The starting design was a 90-residue minibinder that lay with its first two helices against a CdiI immunity protein domain-containing protein from Bacteroidota. All structures and binding outcomes here were computed, not measured.

Target: MSLLITDLKKAEKILSEYSGGYSGEHLSAEDFHSDLVDRIKKLENGDESVIEDLWVWFAPTCQWDDFVGNIDLGERIFQRLNKIKNKASR

Starting binder: SPNMSPEEFVEKLRRLAEQYRGGMSEETAKEAAKLLVERYGRSMGYKPLTDEQYDRVADRFVELAEGRPSAQEAAEQFAREVEETLRAAQ

The predicted pose of the binder on its target:
Amino acid sequence: MSLLITDLKKAEKILSEYSGGYSGEHLSAEDFHSDLVDRIKKLENGDESVIEDLWVWFAPTCQWDDFVGNIDLGERIFQRLNKIKNKASR
Amino acid sequence: SPNMSPEEFVEKLRRLAEQYRGGMSEETAKEAAKLLVERYGRSMGYKPLTDEQYDRVADRFVELAEGRPSAQEAAEQFAREVEETLRAAQ
């Protein structure tokens, strides 16, 4: 969990420098950035329901890939999210 | 846009196959393929597949991405097989 939050905060900082574009339900990089900030805060407060949104956004060919494209960071985040989802599937 | 057309589905699959051929882990490629199939099926109004069916299409994606001469051919073939699978599940 802490390693995931660290990587998500790195992604948020990178994303904060982007503008425009669109992907899925997000109409701009600013829109995606706002949602990412919100989900990181919720996750820090123990709300794990946000994992599903993050998992979709950081999947290859999804929001992170479309707005930013930092493949190494994106894949690392996606792999951490997969591990959490697999542990939570009971 | 929030909807995924058949053409967009093929293009996302091509991008995924290119990334897999370029060194993306098999685990990541399989999870991303399942996510894309689920989102495409939902967008087109198909019933969701079972977990077992998603696992099988993910295995098939990797097989095609490795076995076809190009990512485009792999994506086109996979999309045809997915469409058949989704239609048969109705």
């Amino acid at each position: 969990m802490s390693l995931l939050i660290t990587d998500l905060k790195k992604a948020e900082k990178i994303l904060s420098e982007y503008s425009g574009g669109y992907s899925g339900e997000h109409l701009s990089a600013e829109d995606f950035h706002s949602d990412l900030v919100d989900r990181i805060k919720k996750l820090e407060n123990g709300d794990e329901s946000v994992i599903e949104d993050l998992w979709v956004w950081f999947a290859p060919t999804c929001q992170w890939d479309d707005f930013v494209g930092n493949i190494d960071l994106g894949e690392r985040i996606f792999q951490r999210l997969n591990k959490i989802k697999n542990k939570a599937s009971r | 846009s929030p909807n995924m057309s058949p053409e967009e589905f093929v293009e996302k699959l091509r991008r995924l196959a290119e990334q897999y051929r370029g060194g993306m882990s098999e685990e990541t490629a399989k999870e991303a393929a399942k996510l894309l199939v689920e989102r495409y099926g939902r967008s087109m109004g198909y019933k969701p597949l079972t977990d077992e069916q998603y696992d099988r299409v993910a295995d098939r994606f990797v097989e095609l991405a490795e076995g076809r001469p190009s990512a485009q051919e792999a994506a086109e073939q996979f999309a045809r097989e997915v469409e058949e699978t989704l239609r048969a599940a109705q």

On binder helix 1, Lys12, Arg15 and Gln19 made polar contacts with the target's Thr61, Asp66 and Asp65, respectively. Binder Leu16, Met24 and Ala32 surrounded target Pro60. Along helix 2, Thr28 and Glu31 met the target helix bearing Phe78, while Leu35 rested on the target's Trp55, Val56 and Ala59. Each step was compared with the baseline, meaning the best design up to then.

S1T was a predicted wash. Binder Ser1 only grazed target Gly24, and threonine found no lasting contact, so little was at stake.

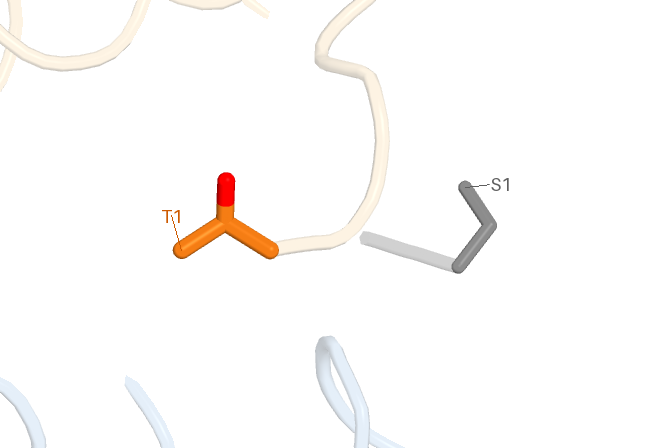
S1T, with the old side chain gray and the new one orange; target residues, blue in close-ups, are too distant to appear here. The close-ups each come from a single predicted structure, whose polar contacts are dashed; the description keeps to bonds found in a majority of the models.

As a variant of the baseline, K12M was predicted to be a far weaker binder. Lys12 had leaned on target Thr61 and hydrogen-bonded to its backbone. Methionine cannot donate that bond, a plausible cause, though the variant had no reliable pose to inspect.

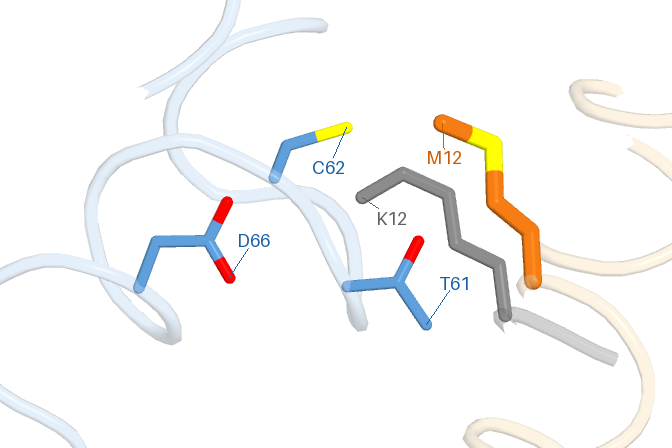
K12M beside target Thr61, Cys62 and Asp66.

Given K12S and Q19V together, the binder was expected to bind far worse. Serine is probably too short to reach the backbone of target Thr61, and valine cannot replace glutamine's hydrogen bond to target Asp65. The pose was uncertain, and the two effects could not be separated.

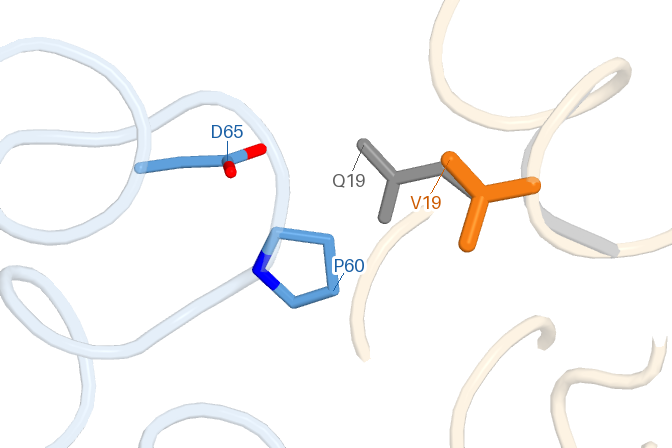
Q19V, overlaid on the earlier pose, with target Pro60 and Asp65.

The A32W variant showed sharply reduced predicted binding. Binder Ala32 sat directly against target Pro60, where an indole ring probably had no room. No dependable pose emerged.

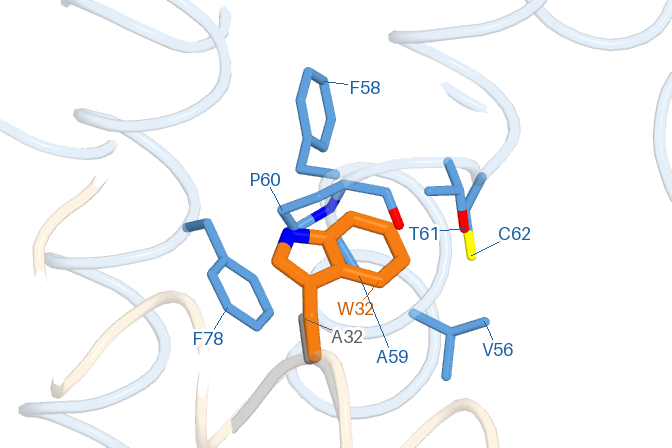
A32W, overlaid on the earlier pose, with target residues including Pro60 and Phe78.

L35V was a large predicted improvement and became the baseline. Valine kept leucine's contacts with target Trp55, Val56 and Ala59 and added Phe78. Binder Ala32 also reached that ring and binder Arg39 met target Cys62, suggesting that the shorter side chain let helix 2 settle closer. In exchange, binder Thr28 lost its hydrogen bond and packing with target Glu75, and binder Glu38 came near the like-charged target Glu52.

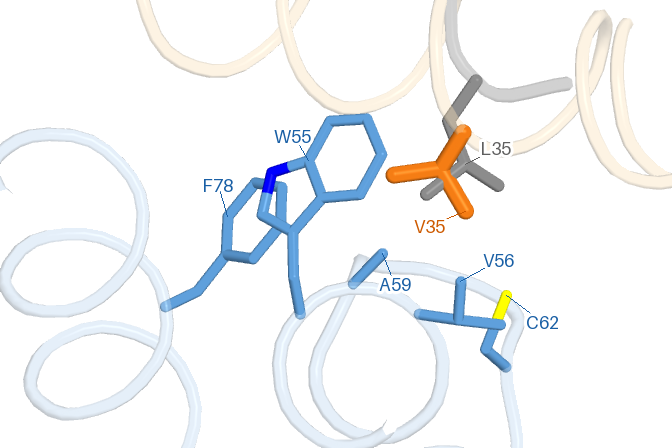
L35V among target Trp55, Val56, Ala59, Cys62 and Phe78.

Built on that baseline, E38M made a much stronger predicted binder and was also kept. Methionine lay against target Trp55, and binder Arg42 gained a salt bridge to target Glu52. The edit probably both relieved repulsion between two acids and added hydrophobic contact.

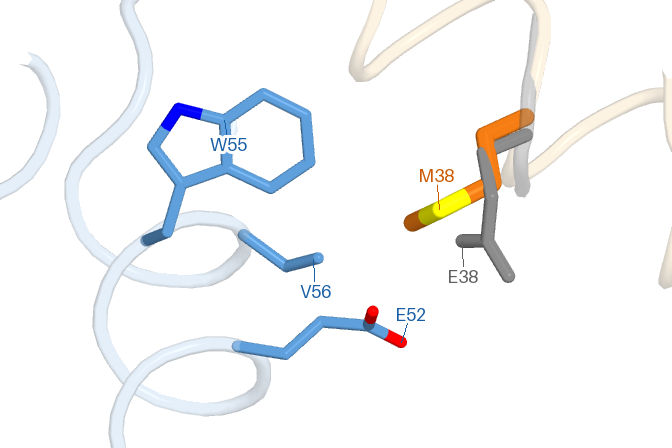
E38M with target Glu52, Trp55 and Val56.

With A32V, the binder was expected to bind much worse. Alanine now touched both Pro60 and Phe78 of the target, and the variant could not be placed reliably. Taken with the tryptophan result, this suggested a space too tight for even two more methyl groups.

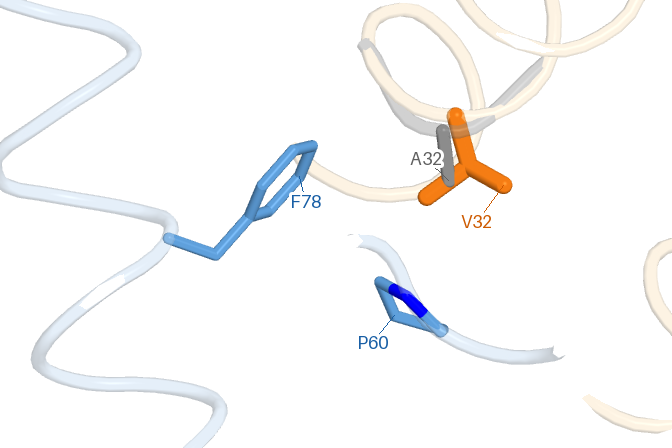
A32V with target Pro60 and Phe78.

The K12R variant showed essentially unchanged predicted binding, so lysine stayed. By now Lys12 also had a salt bridge to target Asp66. Arginine kept that and the backbone hydrogen bond to target Thr61 while losing the packing there, so the polar contacts seemed to matter most.

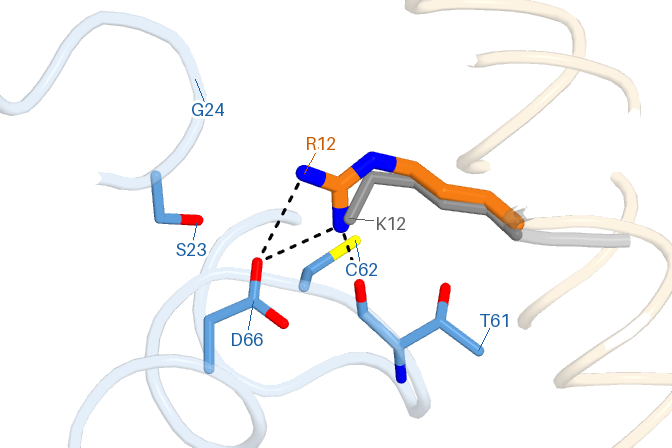
K12R near target residues including Thr61 and Asp66.

M24R came out as a computed wash and was not kept. Arginine still covered target Pro60 and added a salt bridge to target Glu75, while binder Thr28 gained contacts with both. The extra contacts brought no clear benefit, perhaps because stripping water from the charges offset their attraction.

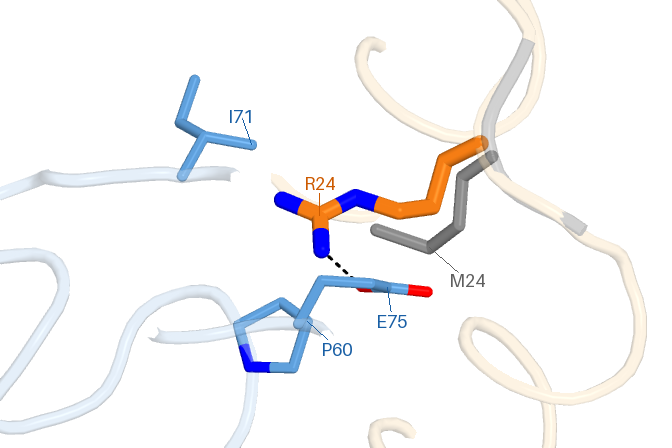
M24R with target Pro60, Ile71 and Glu75.

Relative to the baseline, L36F with R42M was a far weaker binder in the prediction. Phenylalanine, like leucine, only skimmed the target around Thr61 and Cys62, and methionine gave up the salt bridge to target Glu52. Binder Lys12 gained a hydrogen bond to target Thr61 but lost its packing there and its bridge to target Asp66, and binder Arg39 left target Cys62. Neither edit could be blamed alone.

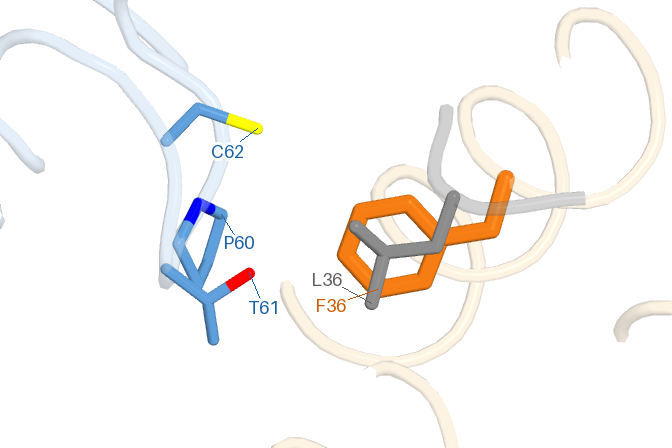
L36F with target Pro60, Thr61 and Cys62.

Given K12S alone, the binder was expected to bind worse. Serine hardly reached target Thr61 and made neither the backbone hydrogen bond nor the bridge to target Asp66. Alongside methionine and arginine, it suggested that this position needed both length and a positive charge.

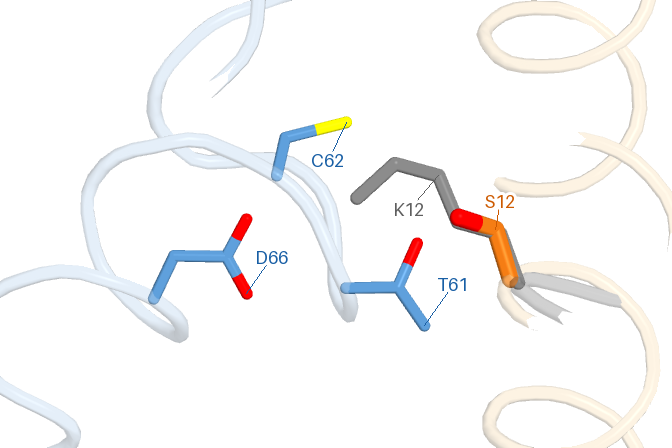
K12S with target Thr61, Cys62 and Asp66.

The M38R variant showed reduced predicted binding. Arginine still lay on target Trp55, but binder Arg42 lost its bridge to target Glu52. A second positive charge one helical turn away may have pushed Arg42 aside.

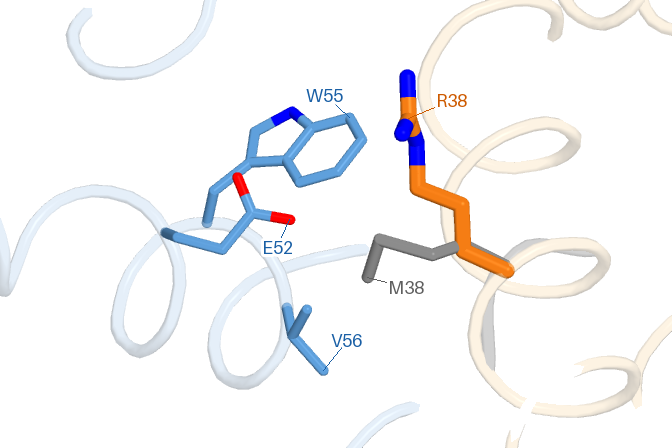
M38R with target Glu52, Trp55 and Val56.

L16V was a predicted impairment. Both side chains only brushed target Pro60 and Thr61 in this baseline, so direct contacts explained little. Binder Ala32 did lose touch with target Phe78, hinting that leucine helped hold the binder's helices in position.

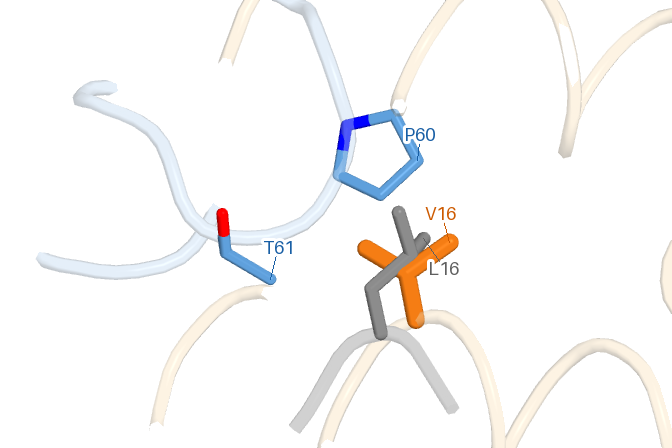
L16V with target Pro60 and Thr61.

As a baseline variant, E31V was modelled as a much weaker binder. Glutamate had rested on target Phe78 and Asn82, whereas valine touched target Trp55 and Phe78. Binder Ala32 and Val35 both lost Phe78, as though branching near the backbone had propped helix 2 away from the ring.

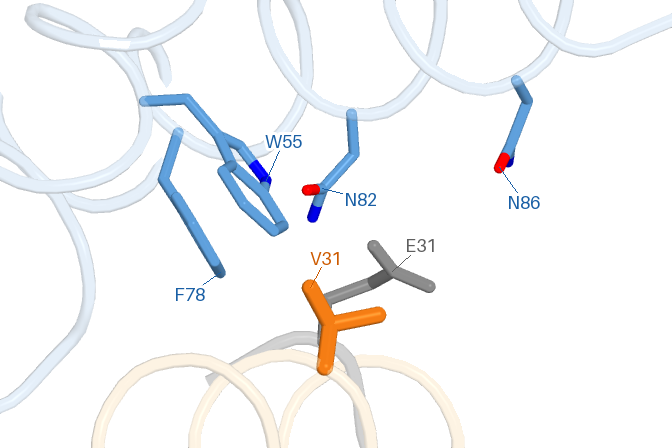
E31V with target Trp55, Phe78, Asn82 and Asn86.

Carrying R15N and L36H, the binder was expected to bind far worse. Asparagine stayed against target Thr61 but lacked arginine's salt bridge to target Asp66. Histidine hydrogen-bonded to the target's Thr61 and Pro60 backbone, while binder Arg39 lost target Cys62. The new bonds apparently did not cover the losses, though each edit's share was unknown.

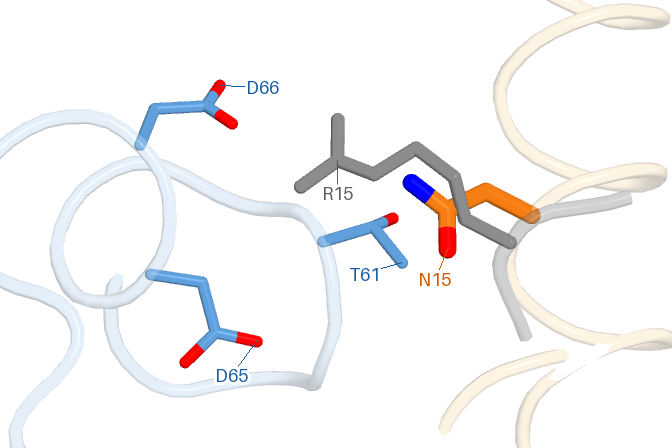
R15N with target Thr61, Asp65 and Asp66.

The R15M plus R39S variant showed greatly reduced predicted binding. Methionine likewise touched target Thr61 without bridging to Asp66. Binder Arg39 had lain across target Val56 and Cys62, and serine scarcely reached the former. Either loss, or both, could have been responsible.

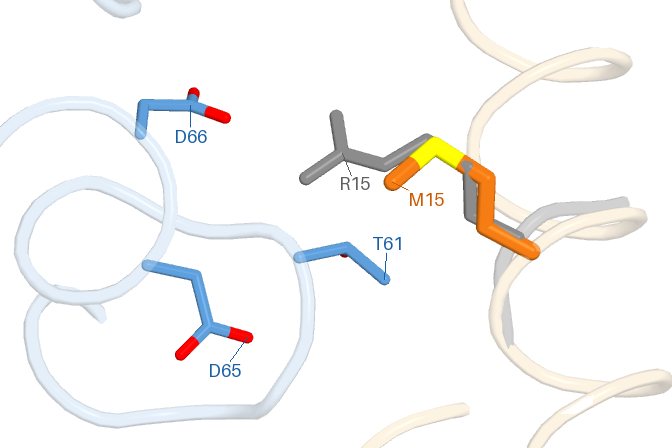
R15M with target Thr61, Asp65 and Asp66.

E31T was a large predicted impairment. Threonine kept the contacts with target Phe78 and Asn82 and added Trp55, yet binder Ala32 again came away from Phe78. Threonine shares valine's beta-branched shape, which pointed to crowding as the common problem.

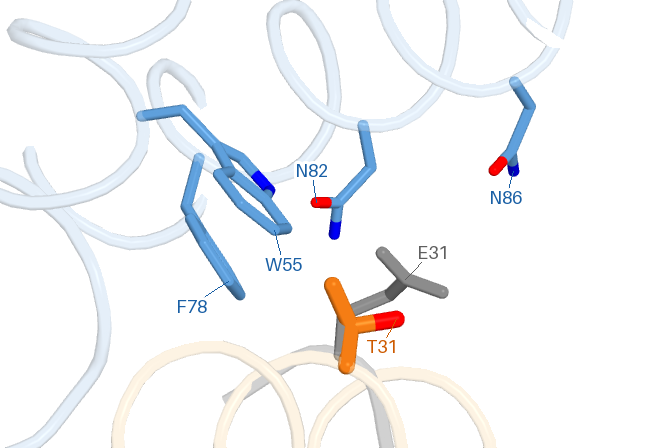
E31T with target Trp55, Phe78, Asn82 and Asn86.

Against the baseline, P2Y with E31G was a stronger predicted binder, and both edits were kept. Tyrosine settled on target Gly24 and Glu25, where proline had made no stable contact, and glycine only skirted target Trp55, Phe78 and Asn82. Binder Thr28 and Asp51 gained contacts with target Pro60 and Ser89, respectively. The benefit could have come from the new aromatic contact, from extra room at binder position 31, or from both.

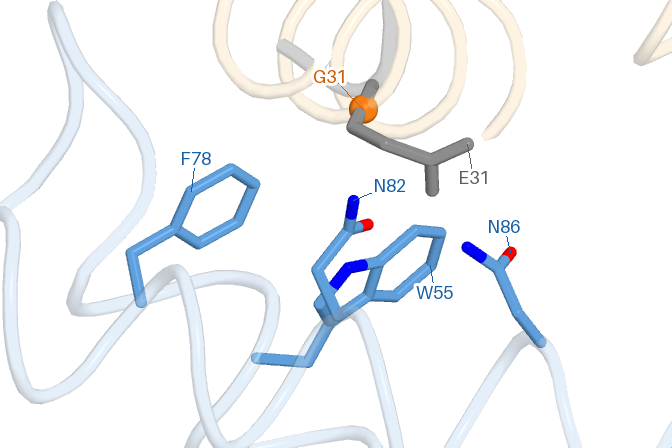
E31G with target Trp55, Phe78, Asn82 and Asn86.

That step gave the best design overall, carrying P2Y, E31G, L35V and E38M and predicted to bind far better than the start.

Final binder: SYNMSPEEFVEKLRRLAEQYRGGMSEETAKGAAKVLVMRYGRSMGYKPLTDEQYDRVADRFVELAEGRPSAQEAAEQFAREVEETLRAAQ

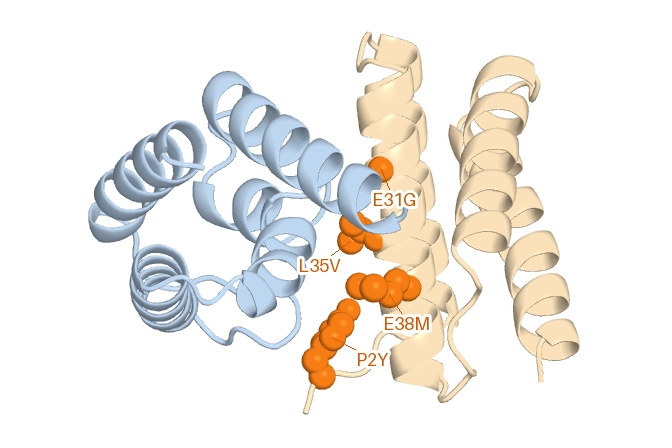
The final complex, with the target pale blue, the binder pale orange and side chains that differ from the start as orange spheres.

For this target, the predictions favored a snug hydrophobic center flanked by positive charges. Against the target's Trp55, Val56, Pro60 and Phe78, the binder did best with alanine at 32, valine at 35 and methionine at 38, apparently supported by leucine at 16. Facing target Thr61 and Asp66, they favored lysine or arginine at binder position 12. Binder Arg15, Gln19, Arg39 and Arg42 also looked worth keeping, as did Tyr2 with Gly31, though that evidence came only from paired edits. The things to avoid on the binder were extra bulk at 32, beta-branching at 31, either charge at 38, and a neutral side chain at 12.